# Reading the active-site face of an HPr domain

What should a small protein place beside a histidine whose job is to carry phosphate? That histidine is the most distinctive residue of the site on our target, an HPr domain-containing protein from Bacteria, where HPr proteins pass phosphate along during sugar uptake.

Target sequence: MAEKRITIKNKSGLHARPAAIFVQVANKYDSEIIVKKGKLEINGKSIMGILMLAAGKGSQVTLKVDGEDAEKAMAELEQVLAGELEEK

Starting binder, a 92-residue minibinder: SIIERIREMLRKKFKGENSEDVKAIKEGVVEEISQYAKKGMSPKELAEMLEEYIKKAKKILKEEPGEDAEDIKALIKIIEAVREELKEMANQ

Predicted structure:
């Protein structure tokens, strides 16, 4: 299991499009993915959950990834939160 | 299928709402529902799951009316519509 506290650097935060990208990336991996902000924990593969975090730029979230591909999933999800991966 | 009915209902009910944000939310919701349906969740179980999301989203909207409010409002409208369609399927 990998666990990391990440500051969101994406200028829009986890808004609709960045949230959709996050979920699309998360769904590529077999690992279980949990995103935590404060007391709220949500399934990182759920766009409904991600949007409810209301995690803006500068927010800290904890990303918990558990599975065989956890290291790859963590690395790519970090890039999404940094604003490095966008899909059109 | 469950997913085809939902997709068609959303297309009809939300035609004219063409923003990329709304489109991303719609597509993400449909994909999430599809995954739960593939795991064997019935229309009734899916509707109950969505009811819980609606409750949480409305609470967040009440407490955080800032820049995320439009995304959460769009989410609520979409999942309320999906929940109603699922309830109709469960009654058939």
């Amino acid at each position: 299991m990998a666990e990391k506290r990440i500051t969101i650097k994406n200028k829009s935060g986890l808004h609709a499009r960045p949230a959709a990208i996050f979920v699309q990336v998360a769904n590529k991996y077999d690992s279980e993915i949990i995103v935590k902000k404060g007391k709220l924990e949500i399934n990182g593969k759920s766009i409904m959950g991600i949007l409810m975090l209301a995690a803006g730029k500068g927010s800290q979230v904890t990303l918990k990834v558990d599975g065989e591909d956890a290291e790859k999933a963590m690395a790519e999800l970090e890039q999404v939160l940094a604003g490095e991966l966008e899909e059109k | 299928s469950i997913i085809e009915r939902i997709r068609e209902m959303l297309r009809k009910k939300f035609k004219g709402e063409n923003s990329e944000d709304v489109k991303a939310i719609k597509e993400g919701v449909v994909e999430e529902i599809s995954q739960y349906a593939k795991k064997g969740m019935s229309p009734k179980e899916l509707a109950e799951m969505l009811e819980e999301y609606i409750k949480k989203a409305k609470k967040i909207l009440k407490e955080e009316p800032g820049e995320d409010a439009e995304d959460i409002k769009a989410l609520i409208k979409i999942i309320e519509a999906v929940r109603e369609e699922l309830k109709e399927m469960a009654n058939q």

The histidine is the target's His15. Beside it lie Ala16 and Arg17, at the start of a helix. Across from them are Ser46, Ile47 and Met48, then Leu51 and Met52, and finally a small-residue loop, Ala54 to Gly56.

The starting binder covers this face with three helices. On helix 2, Glu20 pairs with the target's Arg17, and Glu32 hydrogen-bonds to Ser46 and the backbone of Ile47. Helix 3 lays Leu50, Tyr53, Lys56, Ala57 and Ile60 along Met48 and Met52. On helix 4, Asp68 and Asp71 hydrogen-bond to His15, while Leu75 and Ile79 meet Met48.

Every structure and every change in binding described here is a computer model's prediction, not a laboratory observation. Each variant is compared with the parent, the best design so far.

## The Ser46 edge and the helix 4 face

Q: Does combining Glu32Lys, Ala37Asp and Glu67Asp render the binder less effective at binding the target?

A: Yes, far less effective, by prediction; the parent stays. Glu32 holds the target's Ser46 and the backbone of Ile47, while Ala37 and Glu67 make no lasting contact. The model gives no trustworthy placement for the variant, so its new contacts can't be read. Reversing the charge at 32 is a plausible cause, but three replacements came together.

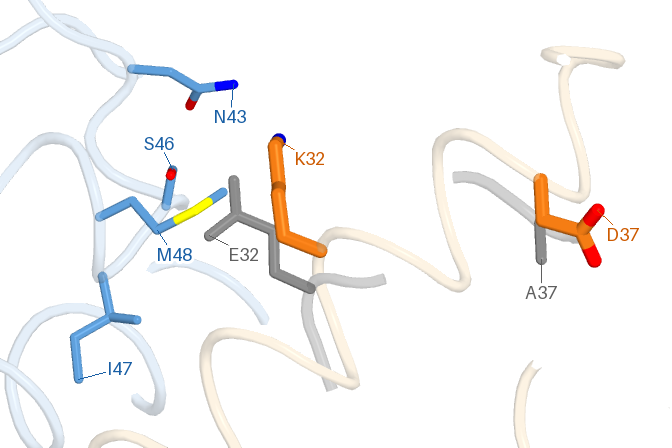
Glu32Lys and Ala37Asp in close-up, with the target's Asn43, Ser46, Ile47 and Met48; old side chains are gray, new ones orange and target residues blue. Only one of the repeated predictions is pictured each time, with dashes for its possible hydrogen bonds; some don't hold up in repeat predictions, and the text doesn't count them.

Q: Is the trio Pro65Ala, Ile72Leu and Leu75Asn expected to be affinity-enhancing or affinity-reducing?

A: Expected to be neither, so the parent stays. Pro65, in a loop, is clear of the target before and after. On helix 4, Leu72 grazes the target's Leu51, Met52 and Ala54, where Ile72 grazed only Leu51. Asn75 keeps Leu51 but loses Met48, perhaps because it is more polar than leucine. Asp71 also loses its hydrogen bonds to His15 and the backbone of Ala16, while Glu32 and Tyr53 gain bonds to the backbone of Met48. Gains and losses may offset each other.

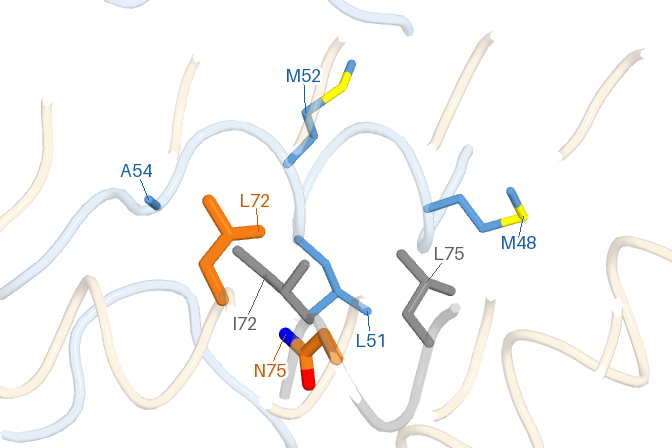
Leu75Asn and Ile72Leu in close-up, with the target's Met48, Leu51, Met52 and Ala54.

Q: Suppose Tyr53Arg, Asp68Leu and Ile72Leu were introduced into the binder together. What would happen to its binding?

A: It would likely improve, and this variant becomes the new parent. Arg53 gives up Tyr53's hydrogen bond to the target's Ser46 and its contact with Met52, keeping Met48. Leu68 gives up Asp68's hydrogen bond to His15 but rests against His15, Ala54 and Ala55. Leu72 now sits firmly on Met52. The likely gain is apolar contact on helix 4, though the share of each replacement is unknown.

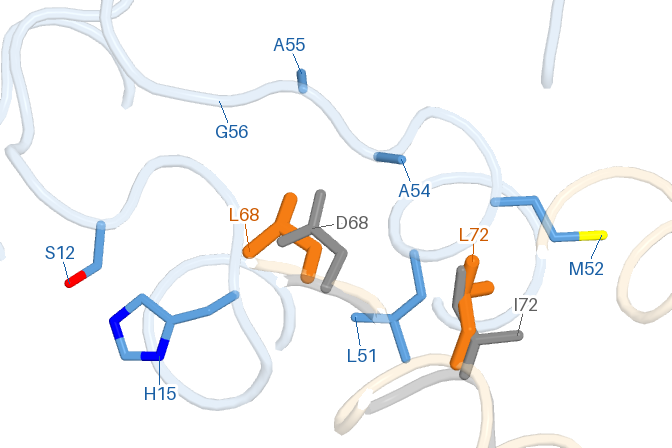
Asp68Leu and Ile72Leu in close-up, with the target's Ser12, His15, Leu51, Met52, Ala54, Ala55 and Gly56.

## Leu75 and the Met52 patch

Q: Does Leu75Asn, now on its own, render the binder less effective at binding the target?

A: Yes, less effective, by prediction; the parent stays. Leu75 touches the target's Met48 and Leu51, and Asn75 keeps only Leu51. Nearby, Leu72 loses Met52, Leu68 loses Ala55, and Asp71 loses its hydrogen bond to the backbone of Ala16. A polar side chain probably suits this greasy spot less well.

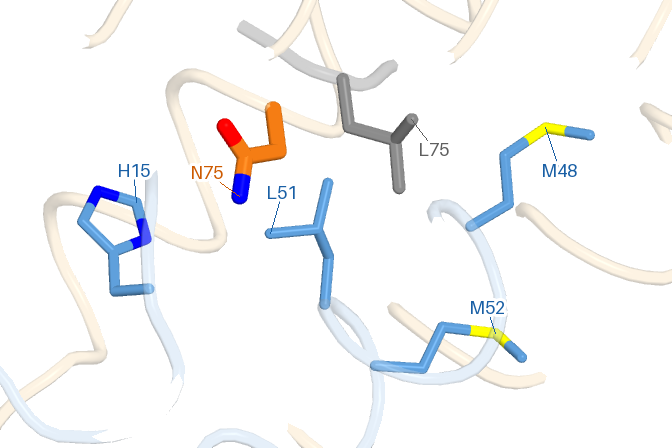
Leu75Asn in close-up, with the target's His15, Met48, Leu51 and Met52.

Q: Is Ala57Gly expected to be affinity-enhancing or affinity-reducing?

A: Expected to be neither; the parent stays. Ala57, on helix 3, rests against the target's Met52, and Gly57 only grazes it. Alanine's side chain is a single methyl group, so there is probably little contact to lose.

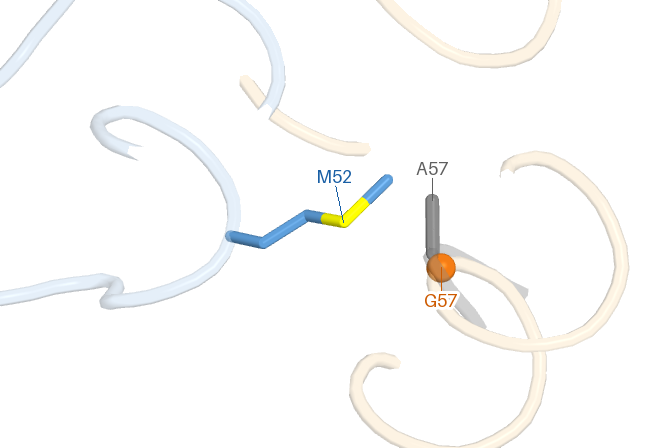
Ala57Gly in close-up, with the target's Met52.

Q: Suppose Arg53Phe, Lys56Glu and Leu68Asp were introduced together. What would happen to binding?

A: It would probably weaken, so the parent stays. Phe53 keeps the target's Met48 and adds Met52, and Glu56 still meets Met52. The visible loss is at 68, where Leu68 covered His15, Ala54 and Ala55 and Asp68 holds none of them. A charged group is a poor match for alanines, which may explain the drop, but the trio can't be separated.

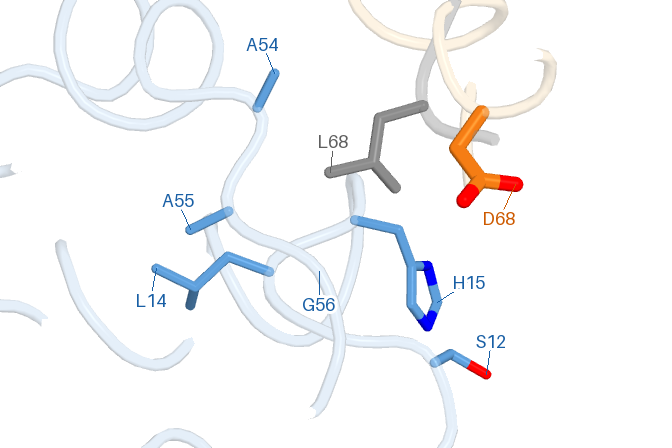
Leu68Asp in close-up, with the target's Ser12, Leu14, His15, Ala54, Ala55 and Gly56.

## Glu32 and its neighbors across the groove

Q: Does Glu32Phe render the binder less effective at binding the target?

A: Yes, far less effective, by prediction; the parent stays. Here the replacement stands alone. Phe32 still meets the target's Met48, but the hydrogen bonds to Ser46 and the backbone of Ile47 are gone. Phenylalanine's side chain can't form such bonds, and that is the likely reason.

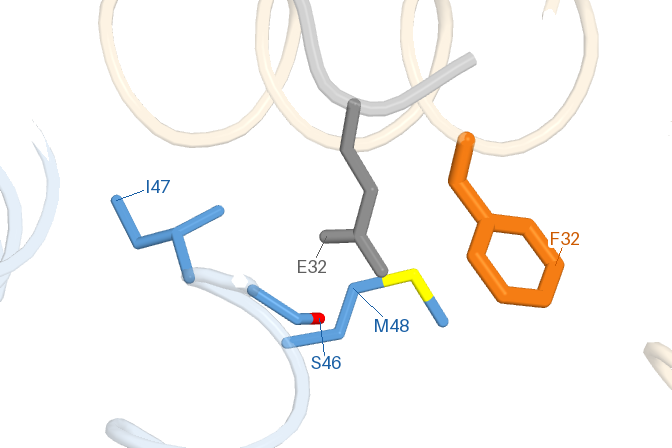
Glu32Phe in close-up, with the target's Ser46, Ile47 and Met48.

Q: Is the set Tyr36Arg, Leu72Ala and Leu75Val expected to be affinity-enhancing or affinity-reducing?

A: Expected to be strongly reducing; the parent stays. Tyr36, on helix 2, only brushed the target's Asn43, and Arg36 misses it. Ala72 no longer reaches Met52, Val75 keeps Leu51 but not Met48, and Ala24 loses Arg17. Two smaller side chains on helix 4 probably leave the methionines less covered, though the set doesn't show which replacement costs most.

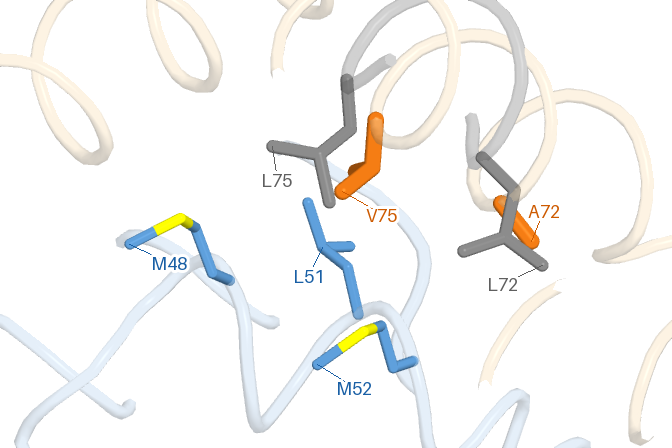
Leu75Val and Leu72Ala in close-up, with the target's Met48, Leu51 and Met52.

Q: Suppose Lys56Val, Ile60Val and Leu72Tyr were introduced together. What would happen to binding?

A: It would probably weaken, and the parent stays. Val56 still meets the target's Met52, while Val60 only skims Met52 and Ala54. Tyr72 trades Met52 for Leu51 and Ala54, with hydrogen bonds to the backbone of both. Ala57 loses Met52 as well. The new polar bonds may not repay the lost cover on Met52, but no single replacement can be blamed.

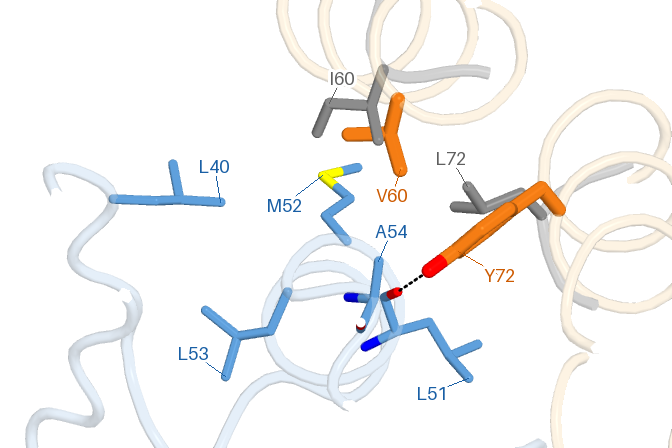
Leu72Tyr and Ile60Val in close-up, with the target's Leu40, Leu51, Met52, Leu53 and Ala54.

## Position 68, beside His15

Q: Does Leu68Val render the binder less effective at binding the target?

A: No; equally effective, by prediction, and the parent stays. Leu68 touches the target's His15, Ala54 and Ala55, whereas the shorter Val68 keeps only Ala54. That apolar contact may be enough here.

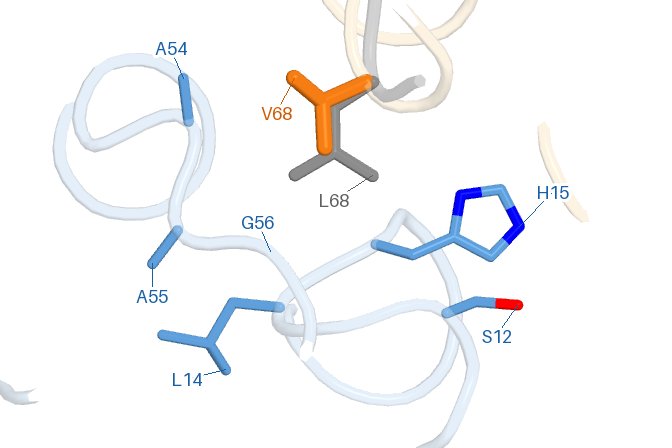
Leu68Val in close-up, with the target's Ser12, Leu14, His15, Ala54, Ala55 and Gly56.

Q: Is Leu68Thr expected to be affinity-enhancing or affinity-reducing?

A: Expected to be neither; the parent stays. Thr68, like valine, keeps the target's Ala54 and gives up His15 and Ala55. Threonine is partly polar but uncharged and carries a methyl group, which probably lets it sit against an alanine.

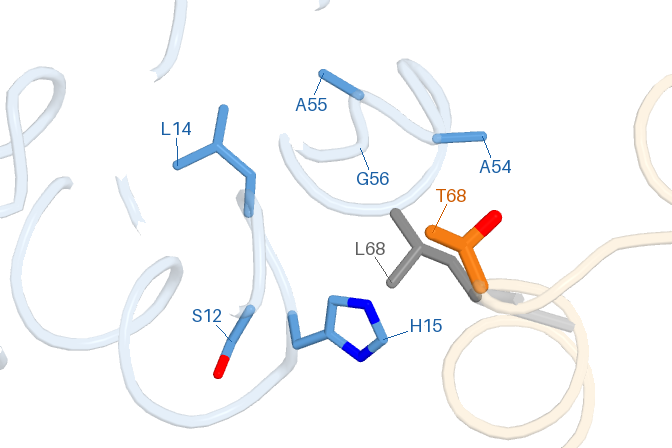
Leu68Thr in close-up, with the target's Ser12, Leu14, His15, Ala54, Ala55 and Gly56.

## The Met48 and Met52 ridge

Q: Suppose Arg53Phe, Ala57Gly and Ile79Pro were introduced together. What would happen to binding?

A: It would probably weaken a great deal, so the parent stays. Phe53 meets both the target's Met48 and Met52, and Gly57 skims Met52. Pro79 loses Met48, Leu75 loses Met48 and Leu51, and Asp71 loses the backbone of Ala16. Proline tends to disrupt helices, so it may have disturbed helix 4, though the trio leaves this unproven.

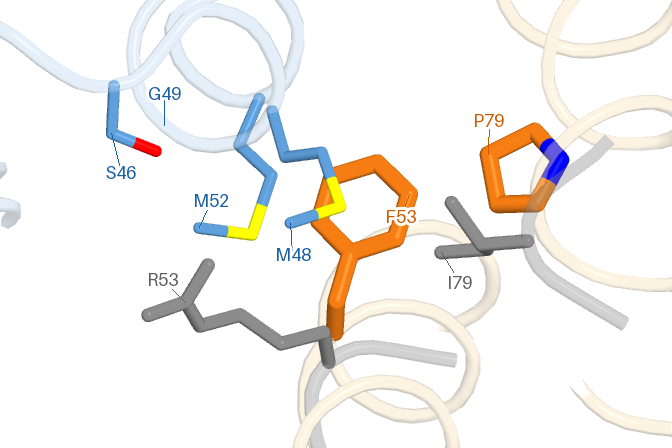
Arg53Phe and Ile79Pro in close-up, with the target's Ser46, Met48, Gly49 and Met52.

Q: Does combining Glu67Gln, Leu72Phe and Leu75Ala render the binder less effective at binding the target?

A: Yes, far less effective, by prediction; the parent stays. Residue 67 stays clear of the target throughout. Phe72 reaches Met48, Leu51 and Met52, more than Leu72 did, but Ala75 only grazes Met48 and Leu51. On helix 2, Ala24 loses Arg17 and Ile25 loses Leu51. The larger ring at 72 perhaps can't make up for the small side chain at 75, but the two aren't tested apart.

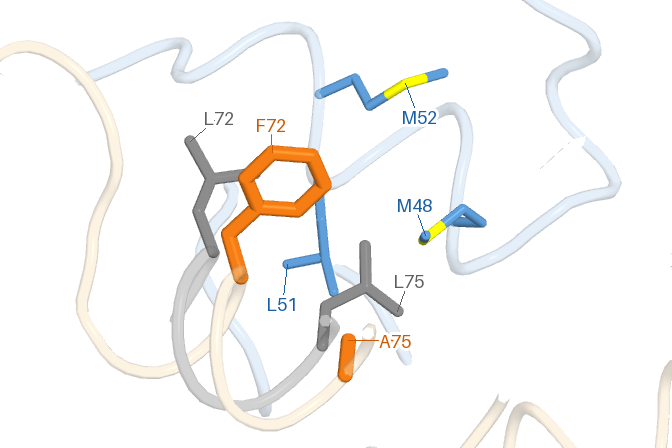
Leu72Phe and Leu75Ala in close-up, with the target's Met48, Leu51 and Met52.

## The Arg17 side and helix 2

Q: Is Ala24Ile expected to be affinity-enhancing or affinity-reducing?

A: Expected to be enhancing, and the variant becomes the new parent. Ala24, on helix 2, touches only the target's Arg17, while Ile24 covers Ala16 too. The replacement stands alone, so the predicted gain is its own, probably from the larger apolar side chain.

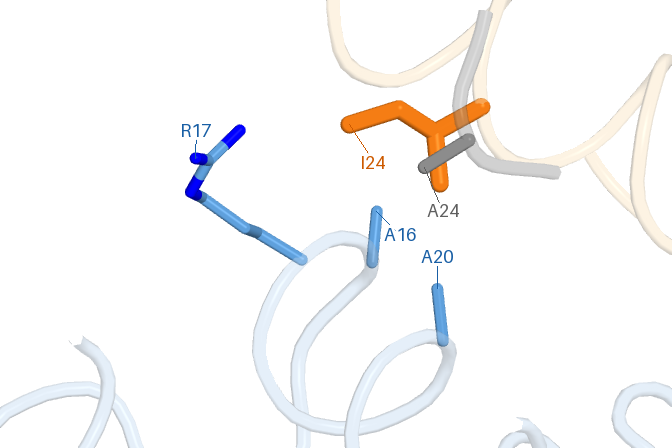
Ala24Ile in close-up, with the target's Ala16, Arg17 and Ala20.

Q: Suppose Leu75Asn were introduced into this parent. What would happen to its binding?

A: Probably little change at all; the parent stays. Asn75 loses the target's Met48 and merely grazes His15 and Leu51. Ile33 loses Met48 and Asp71 loses Ala16, yet Ile60 gains Leu40, and Glu67 gains a salt bridge with Lys37 and a backbone-to-backbone hydrogen bond with Ala54. These gains may offset the losses.

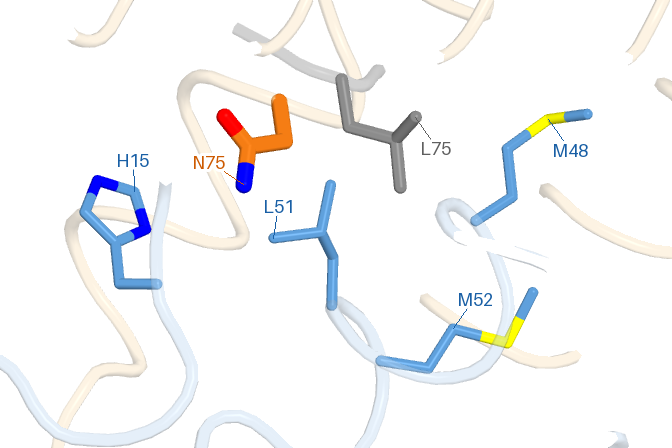
Leu75Asn in close-up, with the target's His15, Met48, Leu51 and Met52.

Q: Does combining Glu32Gln, Gln35Glu and Leu72Ala render the binder less effective at binding the target?

A: Yes, far less effective, by prediction; the parent stays. Gln32 keeps its hydrogen bond to the target's Ser46 but swaps the backbone of Ile47 and Met48 for that of Lys45. Glu35 loses a light touch on Asn27, and Ala72 leaves Met52. The lost charge at 32 and the smaller side chain at 72 may both matter.

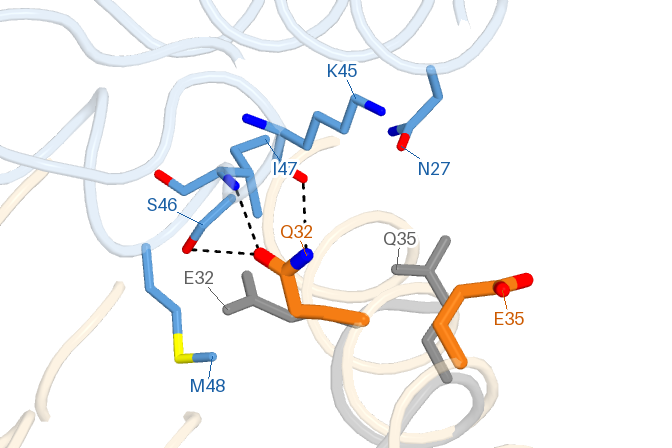
Glu32Gln and Gln35Glu in close-up, with the target's Asn27, Lys45, Ser46, Ile47 and Met48.

Q: Is the trio Asp21Tyr, Gly28Glu and Ile60Val expected to be affinity-enhancing or affinity-reducing?

A: Expected to be enhancing, and this variant becomes the new parent. Gly28 only brushed the target's Ile47; Glu28 rests on Ala20 and Ile47 and hydrogen-bonds to Gln24. Tyr21 has a fainter hold on Ala16 than Asp21 had, and Val60 lightly touches Leu40, Met52 and Ala54. Glu28's new polar contact is the likeliest source of the gain, but the trio isn't separated.

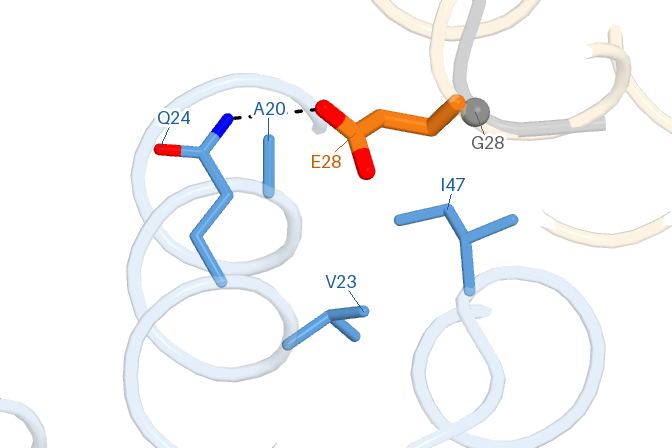
Gly28Glu in close-up, with the target's Ala20, Val23, Gln24 and Ile47.

Q: Suppose Asn18Tyr, Pro65Ala and Leu75Asn were introduced together. What would happen to binding?

A: It would probably weaken a great deal, so the parent stays. Residues 18 and 65, both in loops, don't hold the target before or after. Asn75 keeps Leu51, now with a hydrogen bond to its backbone, but loses Met48. Leu68 loses Ala54 and Ala55, and Asp71 loses the backbone of Ala16. These losses fit the direction, but the contacts don't fully explain its size.

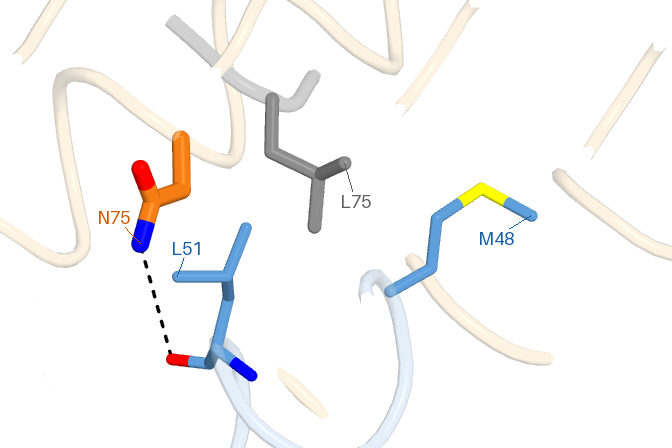
Leu75Asn in close-up, with the target's Met48 and Leu51.

## The whole interface

The overall best is therefore the parent that carries Asp21Tyr, Ala24Ile, Gly28Glu, Tyr53Arg, Ile60Val, Asp68Leu and Ile72Leu. It is predicted to bind far better than the starting design.

Final binder: SIIERIREMLRKKFKGENSEYVKIIKEEVVEEISQYAKKGMSPKELAEMLEERIKKAKKVLKEEPGELAEDLKALIKIIEAVREELKEMANQ

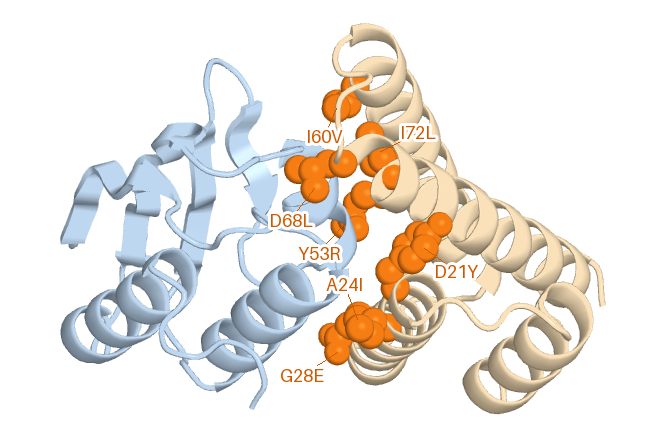
The whole final complex, with the target pale blue, the binder pale orange and the side chains that differ from the start shown as orange spheres.

## What this target wants from a binder

Near the target's Ser46, the predictions favor a glutamate at binder position 32. Phenylalanine alone is predicted to cost a great deal there, and the lysine and glutamine variants also fall far, though in company.

Over Met48, Leu51 and Met52, they favor leucine at 72 and 75. Every variant with alanine, tyrosine or phenylalanine at 72 is predicted to be weaker, always alongside other changes. Position 75 is less settled: asparagine alone is costly in one parent and neutral in another, while valine and alanine appear only in weaker combinations. Proline at 79 is best avoided, with the same caution. Position 57 tolerates glycine when changed alone.

Beside His15, an uncharged side chain that can rest on Ala54 suits position 68: leucine, valine and threonine are predicted to do about equally well, and aspartate appears in a weaker trio. Asp71 keeps a hydrogen bond to His15 in the final model, but no variant tests it.

Along the helix that begins near Arg17, isoleucine at 24 has the clearest support, since it was changed alone. Glutamate at 28, facing Gln24, looks promising, but its share of the gain remains open.